The target is a BolA family transcriptional regulator. Its binding site spans a helix, a beta strand and the loop between them.

Target sequence: MSKTGEKRQGDPGADPGAELRRRLEAALRPCRLEVLDEGHLHLGHAAAGRGHYRVRIVAEAFRGLPPLERHRRVYAAAGDLLPGRIHALAVEARSPEEA

The binder is a nanobody, which starts as: QVQLVESGGGLVQAGGSLRLSCAASGRFLIIERMGWYRQAPGKQRELVAAIKSDGKIEYGDFVKGRFTISRGNAKNTVYLQMNSLSVEDTAVYYCAAQAILGDDDDDDDMTFEGYWGQGTQVTVSS

In silico complex, binder last:
């Protein structure tokens, strides 16, 4: 808690994937969470190839939510990581019953 | 797949006003967040203002009520009204958008992607 209260800016030395995981865990309390760096799958893309992540997340918070709302919850948790530190974020969001 | 076109930059006297616009086009399900960043020489790009699809607005700390972001009728256009400009506001202003791509019938593979405009120069003379 105290460590997250300093600044909202991204830590230049911090791994954006690790920070994304931390934010998703805090905001959504998932039963399962994978944060995968898929930047290597996009090396042939123009300058936008870096900062590609995939999130696979299972959380009670998604129960009863339509897919677009689930993705918006994940996006909200990522906060200022987009667009500066994360260019693209692919999301697979399920409730525990769907997992 | 999303293209951003900005306009409205230029030279203005300190204390003056300027209005930037940015329009998004292309293929997307929804633009989740759209707004403006700026970059002055030797500085890092910083948030100026953004508006989310739910209408919530974010401003950079330096704005201090001087700038107002708004959305056009088509919701694919944003405007930045900049008042009380000072020399410290001189920068290249970049439109930015974060869009949700994918098929609304196939929920397993939606992607948020970020897009940038080419930038428009704002120069404030004293």
């Amino acid at each position: 808690m105290s460590k997250t209260g300093e600044k909202r800016q991204g830590d230049p030395g911090a791994d954006p994937g690790a920070e994304l995981r931390r934010r998703l865990e805090a905001a959504l309390r998932p039963c399962r969470l994978e944060v995968l760096d898929e930047g290597h799958l996009h090396l042939g893309h123009a300058a936008a190839g870096r900062g590609h992540y995939r999130v696979r997340i299972v959380a009670e918070a998604f129960r009863g939510l339509p897919p677009l709302e689930r993705h918006r919850r994940v996006y909200a948790a990522a906060g200022d990581l987009l667009p500066g530190r994360i260019h693209a974020l692919a999301v697979e969001a399920r409730s525990p019953e769907e997992a | 797949q999303v293209q951003l076109v900005e306009s409205g930059g230029g030279l203005v006297q300190a204390g003056g006003s300027l209005r930037l616009s940015c329009a998004a086009s292309g293929r997307f399900l929804i633009i989740e967040r759209m707004g403006w960043y700026r970059q002055a020489p030797g500085k890092q790009r910083e948030l100026v203002a953004a508006i989310k699809s739910d209408g919530k607005i974010e401003y950079g700390d330096f704005v201090k009520g001087r700038f107002t972001i708004s959305r056009g009728n088509a919701k694919n256009t944003v405007y930045l009204q900049m008042n009380s400009l000072s020399v410290e506001d001189t920068a290249v202003y970049y439109c930015a958008a974060q869009a949700i791509l994918g098929d609304d019938d196939d929920d397993d593979d939606m992607t948020f992607e970020g897009y940038w405009g080419q930038g428009t120069q704002v120069t404030v003379s004293s």

Nothing here is measured in a laboratory: structures and effects on binding are all computed. Numbering runs sequentially along each chain, not by an antibody scheme, and every mutation is in the binder.

On the target, the helix presents Pro67, Leu68, His71, Arg72 and Tyr75, the loop includes Gly79 through His87, and the strand carries Ala88 to Ala90. Each trial mutates the best design so far, called the parent.

## Trial 1

What does Ile100Pro do in CDR3?

It brings a predicted loss. Ile100 rests against target Leu68, whereas the mutant cannot be placed reliably. Proline restricts the backbone and may distort the loop.

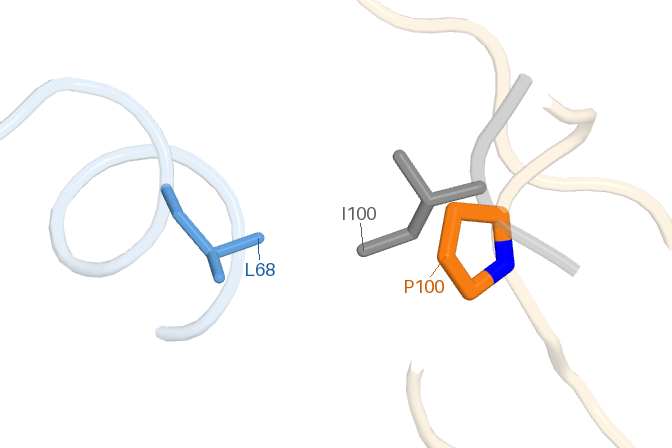
Ile100Pro is shown with the old side chain in gray, the new one in orange and target Leu68 in blue. Throughout, dashed lines are the polar contacts of just the one model drawn; only those that persist from model to model count as bonds in the text.

## Trial 2

How does Thr111Glu fare, further along CDR3?

It scores about level with the parent and is not kept. Glutamate still touches target Ala90, though binder Asp109 loses its salt bridge to target Arg54, and binder Met110 its backbone hydrogen bond to target Val91.

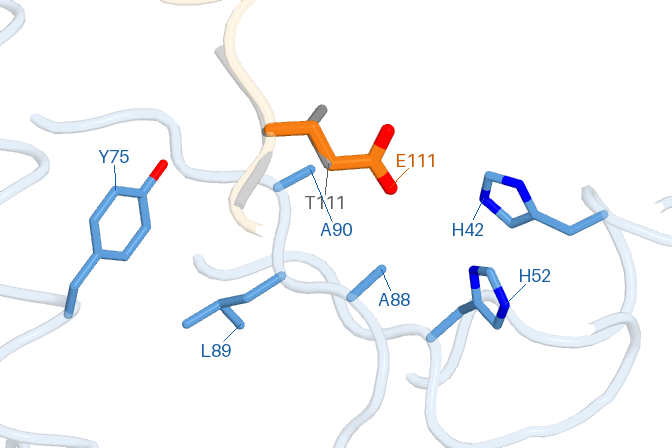
Thr111Glu appears with target Tyr75, Ala88, Leu89 and Ala90.

## Trial 3

What comes of Asp108Glu + Thr111Val, both in CDR3?

A large predicted gain makes this the new parent. Position 108 gives up its salt bridge to target Arg94. Where threonine sat against target Ala90, valine only grazes the strand and target Tyr75.

The binder shifts, bringing its Ala96 against target Pro83, its Ile100 against target Arg72, and its Gln98 into a hydrogen bond with the backbone of target Gly79. This new seating may explain the gain, but neither mutation can be credited alone.

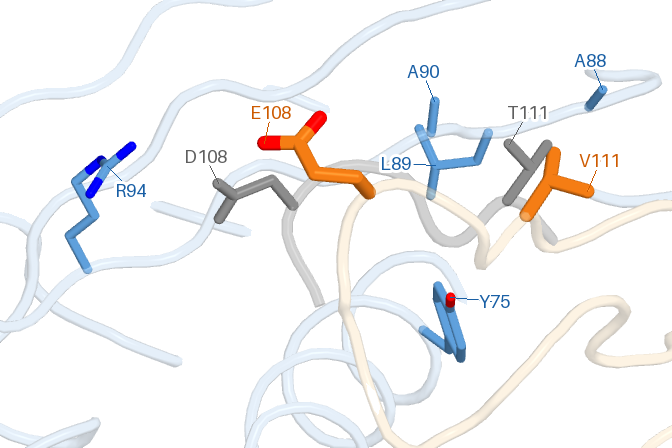
Asp108Glu + Thr111Val is drawn with target Tyr75, Ala88, Leu89, Ala90 and Arg94.

## Trial 4

What happens with Val111Trp?

It scores below the parent. Tryptophan makes fuller contact with target Ala90, but binder Gln98 loses its hydrogen bonds to the backbone of target Gly79 and Leu82. The bulky ring may gain packing at the expense of the hold on the loop.

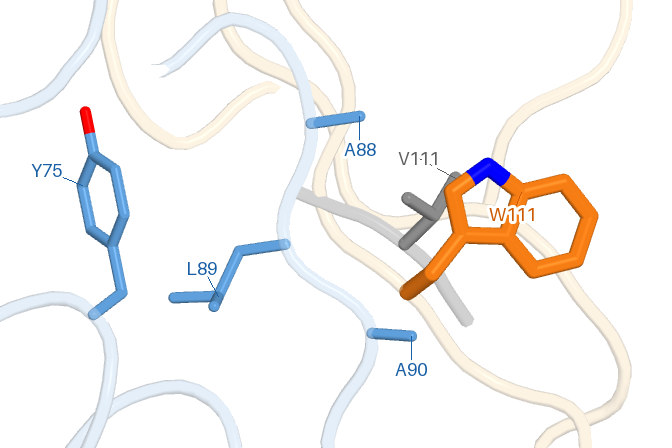
Val111Trp is shown with target Tyr75, Ala88, Leu89 and Ala90.

## Trial 5

How does the CDR3 pair Ile100Thr + Gly114Glu compare?

The predicted loss is large, and no dependable binding mode emerges. In the parent, Ile100 lies across target Leu68, Arg72 and Tyr75, while the Gly114 backbone hydrogen-bonds to target His87. Threonine offers less nonpolar surface, and glutamate may crowd the backbone pairing.

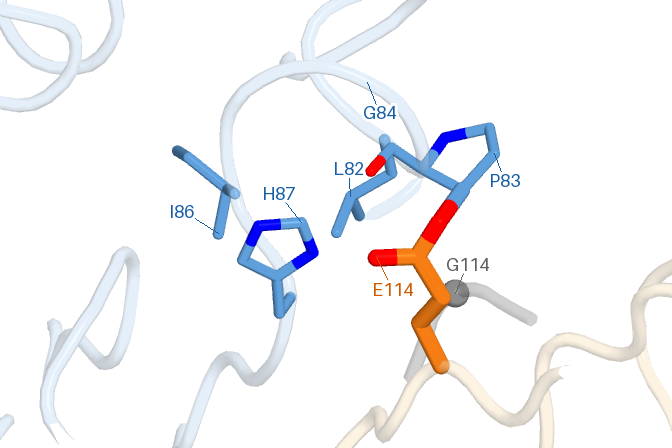
Gly114Glu appears with target Leu82, Pro83 and His87.

## Trial 6

What about Arg33Gly + Gly114Lys?

This scores far below the parent, with no trustworthy placement. Glycine removes the CDR1 side chain that meets target Asp80, and lysine adds bulk where the binder pairs with target His87. Either could be responsible.

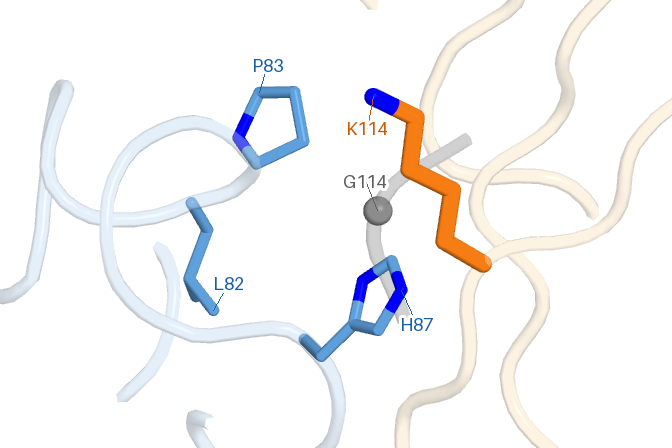
Gly114Lys is drawn with target Leu82, Pro83 and His87.

## Trial 7

What does Met110Phe + Glu113His do in CDR3?

It produces a large predicted loss. Phenylalanine keeps methionine's contacts with target Pro67, Leu68 and His71, while histidine retains target Ala88 and adds a hydrogen bond to target His87. These local contacts do not explain the result. The binder does shift, however, and its Ala96, Gln98 and Ile100 lose the contacts gained in trial 3.

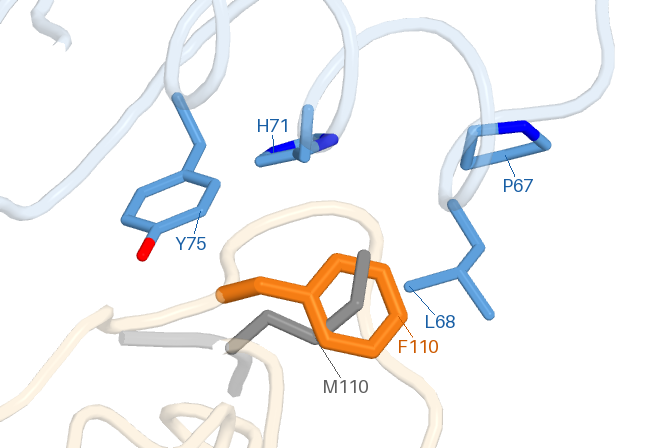
Met110Phe is shown with target Pro67, Leu68, His71 and Tyr75.

## Trial 8

Where does Ile100Leu + Gly114Thr land?

It lands far below the parent. Leucine touches target His71 in place of Leu68, Arg72 and Tyr75. Threonine keeps the backbone pairing with target His87 and reaches target Pro83, but loses glycine's second hydrogen bond. The binder moves, suggesting that shape matters at one or both positions.

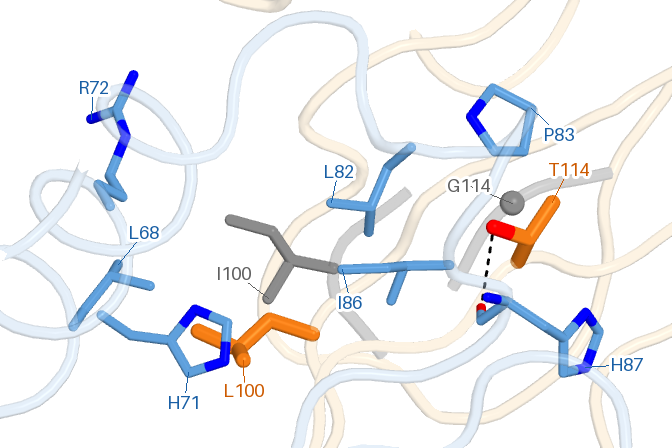
Ile100Leu + Gly114Thr appears with target Leu68, His71, Arg72, Pro83 and His87.

## Trial 9

What follows from Glu113Tyr + Gly114Lys?

A large predicted loss follows, and the complex becomes uncertain. In the parent these positions meet target Ala88 and His87, respectively. Two enlarged neighbours may not fit so near the target's strand.

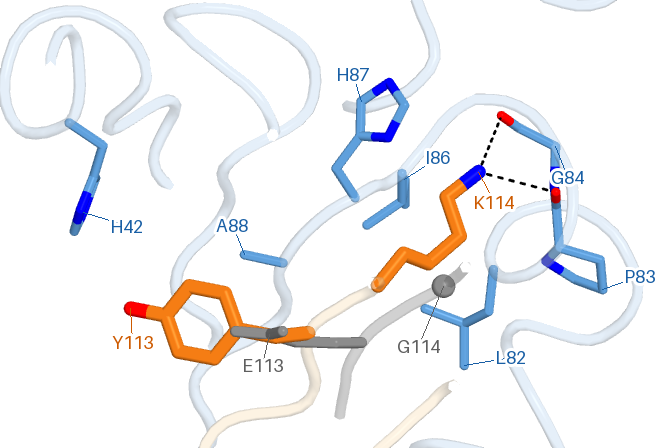
Glu113Tyr + Gly114Lys is drawn with target Pro83, His87 and Ala88.

## Trial 10

What is the effect of Arg33Lys alone?

The mutant scores far below the parent and has no reliable placement. Arginine lies against target Asp80. Since lysine is also positive, arginine's longer reach or flat guanidinium group probably matters beyond its charge.

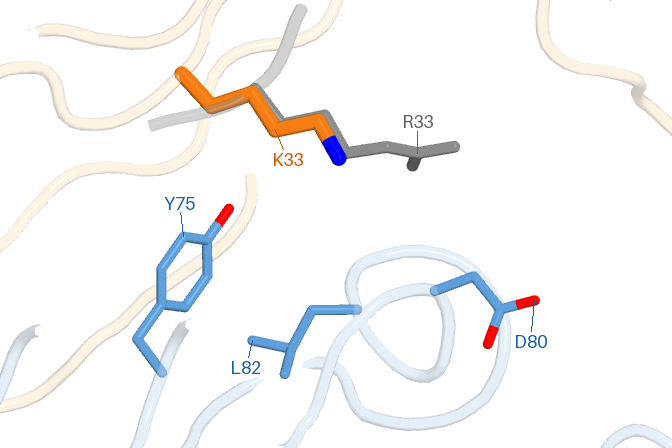
Arg33Lys is shown with target Tyr75, Asp80 and Leu82.

## Trial 11

How does Ile30Thr + Arg33Tyr fare in CDR1?

It suffers a large predicted loss, with the binding mode unresolved. The parent's Ile30 leans on target Arg72 and its Arg33 on target Asp80. Threonine may pack less well, and tyrosine puts no positive charge beside the aspartate.

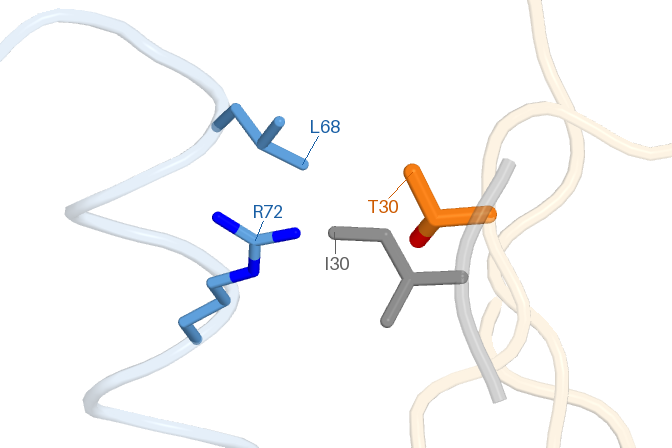
Ile30Thr appears with target Leu68 and Arg72.

## Trial 12

What does Met110Phe + Gly114Asp bring?

It brings a large predicted loss. Position 110 keeps target Leu68 and His71 but leaves Pro67. Aspartate preserves the backbone pairing with target His87 and adds side-chain contacts, yet the binder shifts, breaking hydrogen bonds from its Ser53 to target Arg72 and its Gln98 to target Gly79. Making room for aspartate may cause the displacement.

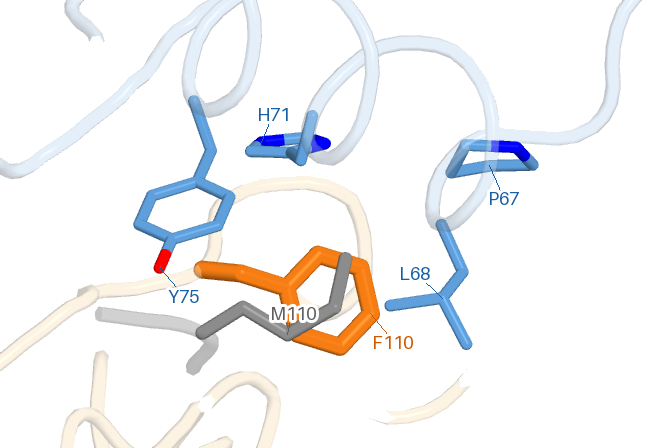
Met110Phe is drawn with target Pro67, Leu68, His71 and Tyr75.

## Trial 13

And Ile100Tyr + Gly114Met?

This pair scores far below the parent and yields no convincing complex. Both residues grow, one facing the target's helix and the other target His87, so crowding at either is plausible.

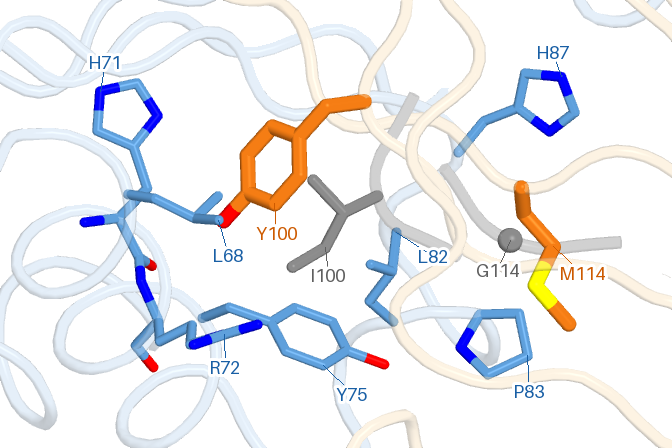
Ile100Tyr + Gly114Met is shown with target Leu68, Arg72, Tyr75 and His87.

## Trial 14

What results from Ser53Asp + Ile100Val?

The result is a large predicted loss. In CDR2, aspartate turns serine's hydrogen bond with target Arg72 into a salt bridge. Valine, however, holds none of isoleucine's helix contacts, and the shifted binder loses both Gln98 hydrogen bonds to the target's loop. The new charge pair apparently cannot compensate.

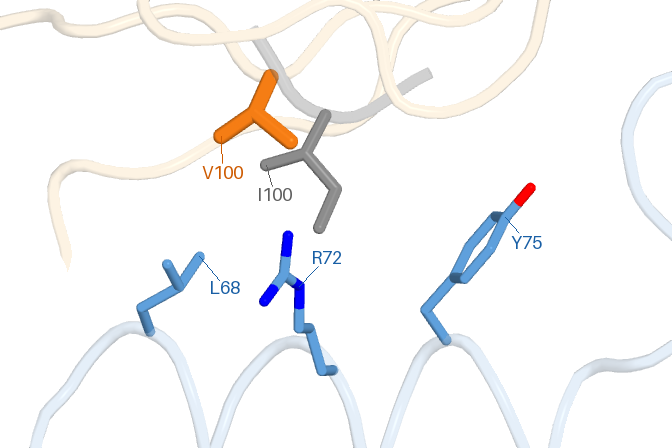
Ile100Val appears with target Leu68, Arg72 and Tyr75.

## Trial 15

What does Gln98Asn do in CDR3?

It scores above the parent and is carried forward. The shorter amide gives up the hydrogen bond to target Gly79 but still touches target Leu82 and bonds to its backbone. Binder Arg33 now bonds to that backbone too, perhaps because asparagine leaves it room.

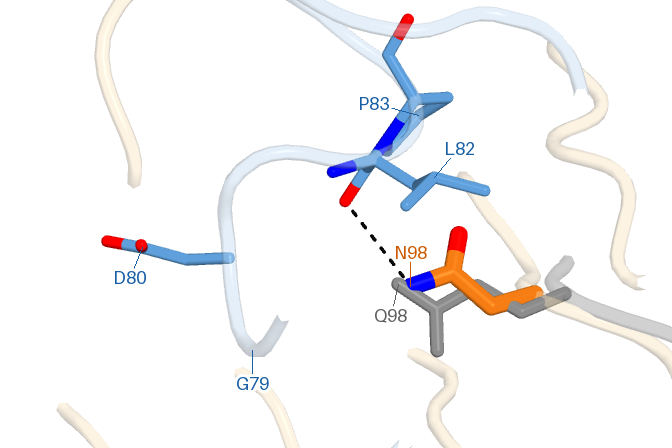
Gln98Asn is drawn with target Gly79, Asp80, Leu82 and Pro83.

## Trial 16

How does Gly114Glu fare by itself?

The predicted loss is large. Glutamate's side chain hydrogen-bonds to target His87, but the backbone pairing disappears. The binder shifts, and its Arg33 loses target Asp80 and Leu82. This single mutation suggests that glycine's small size or backbone freedom lets the chains approach closely.

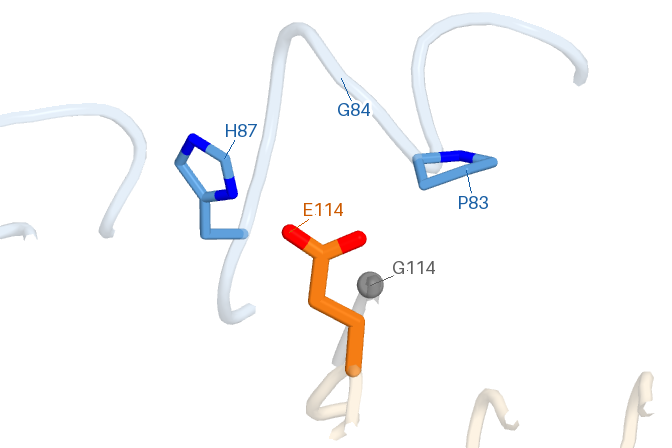
Gly114Glu is shown with target Pro83, Gly84 and His87.

## Trial 17

What comes of Met110Phe + Glu113Thr?

It gives a predicted gain and becomes the parent. Phenylalanine covers target Pro67, Leu68 and His71, as methionine does, while position 113 moves its contact from target Ala88 to His87. A rigid ring may suit the helix, and threonine an extended backbone. Phe110 also appears in two large losses on an earlier parent, so context seems to matter, and neither mutation earns sole credit.

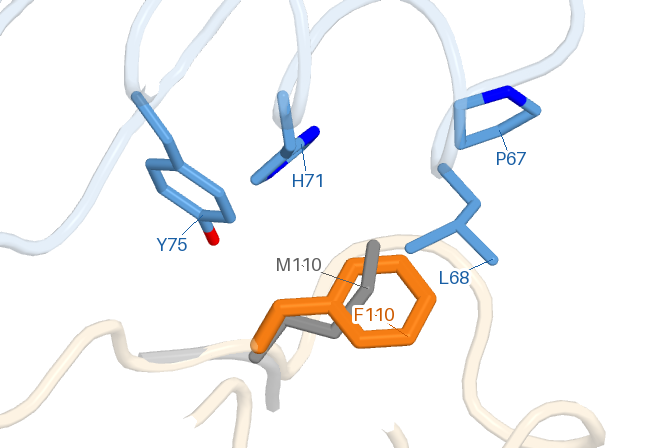
Met110Phe appears with target Pro67, Leu68, His71 and Tyr75.

## Trial 18

Where does Ile100Val + Phe112Ile stand?

It scores below the parent. Valine keeps target Tyr75 but loses Leu68 and Arg72, and binder Glu32 loses its salt bridge to that arginine. Isoleucine preserves phenylalanine's contacts with target Tyr75, Leu82 and Leu89, though both smaller side chains probably fill the interface less fully.

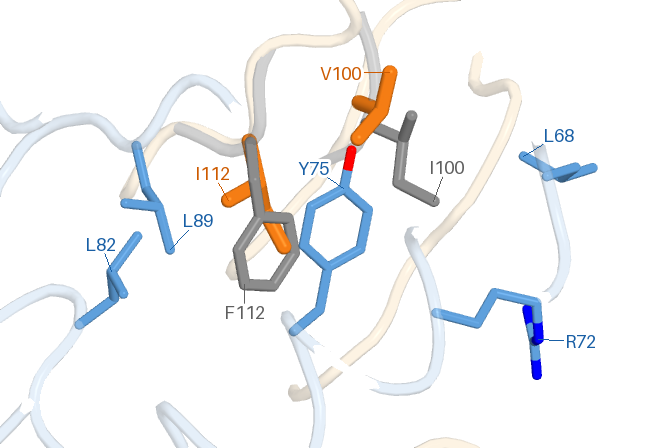
Ile100Val + Phe112Ile is drawn with target Leu68, Arg72, Tyr75, Leu82 and Leu89.

## Trial 19

What happens with Asp107Val + Phe112Ile in CDR3?

There is a large predicted loss. Valine touches target Pro67 just as aspartate does. Isoleucine keeps the backbone bond to target Leu89 but no longer reaches target Leu82, and binder Ile100 slips off target Arg72. The missing ring may loosen the packing, although its effect is not isolated.

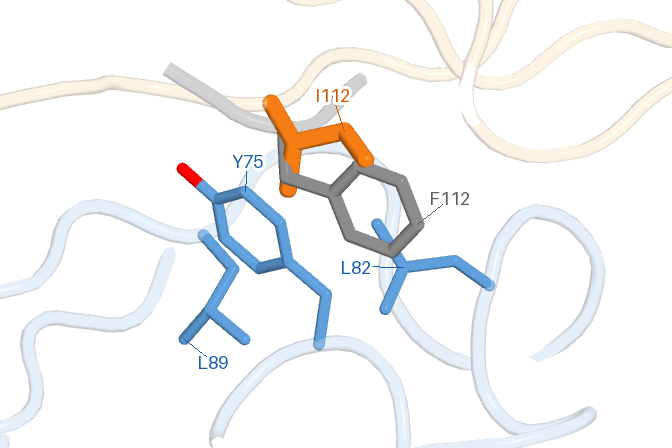
Phe112Ile is shown with target Tyr75, Leu82 and Leu89.

## The resulting design

Which design comes out best?

The design from trial 17, carrying Gln98Asn + Asp108Glu + Met110Phe + Thr111Val + Glu113Thr, scores far above the start and has a confidently predicted interface.

Its sequence: QVQLVESGGGLVQAGGSLRLSCAASGRFLIIERMGWYRQAPGKQRELVAAIKSDGKIEYGDFVKGRFTISRGNAKNTVYLQMNSLSVEDTAVYYCAANAILGDDDDDEDFVFTGYWGQGTQVTVSS

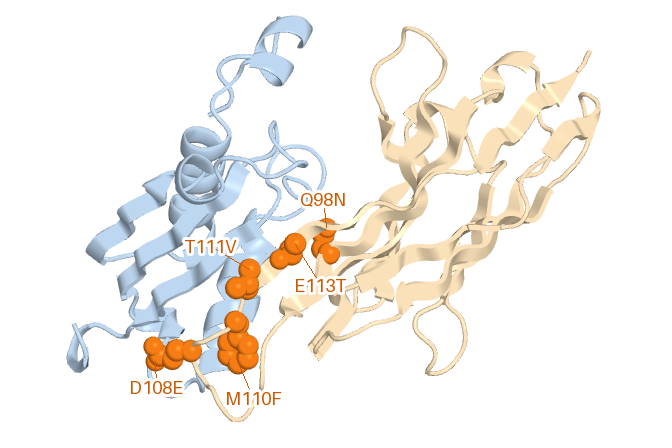
The whole final complex shows the target in pale blue, the binder in pale orange and the side chains that differ from the start as orange spheres.

What does this target want from a binder?

The predictions favor hydrophobic side chains along the target's helix: binder Ile100 and Phe110, with Phe112 bridging to the target's loop and strand. Target Arg72 is met by binder Ile30 for packing, Glu32 for a salt bridge and Ser53 for a hydrogen bond.

At the target's loop, they favor arginine at binder position 33 and a short amide at 98, both bonding to the backbone of target Leu82, while framework Tyr37 and Trp116 rest on target Pro83. The backbones of binder Phe112 and Gly114 pair with target Leu89 and His87.

They argue against replacing binder Arg33, Ile100 or Gly114, since every design that does so scores lower, though often with a second mutation present. Tryptophan at 111 and, less certainly, isoleucine at 112 are also best avoided, as are added contacts that come at the cost of the binder's overall seating.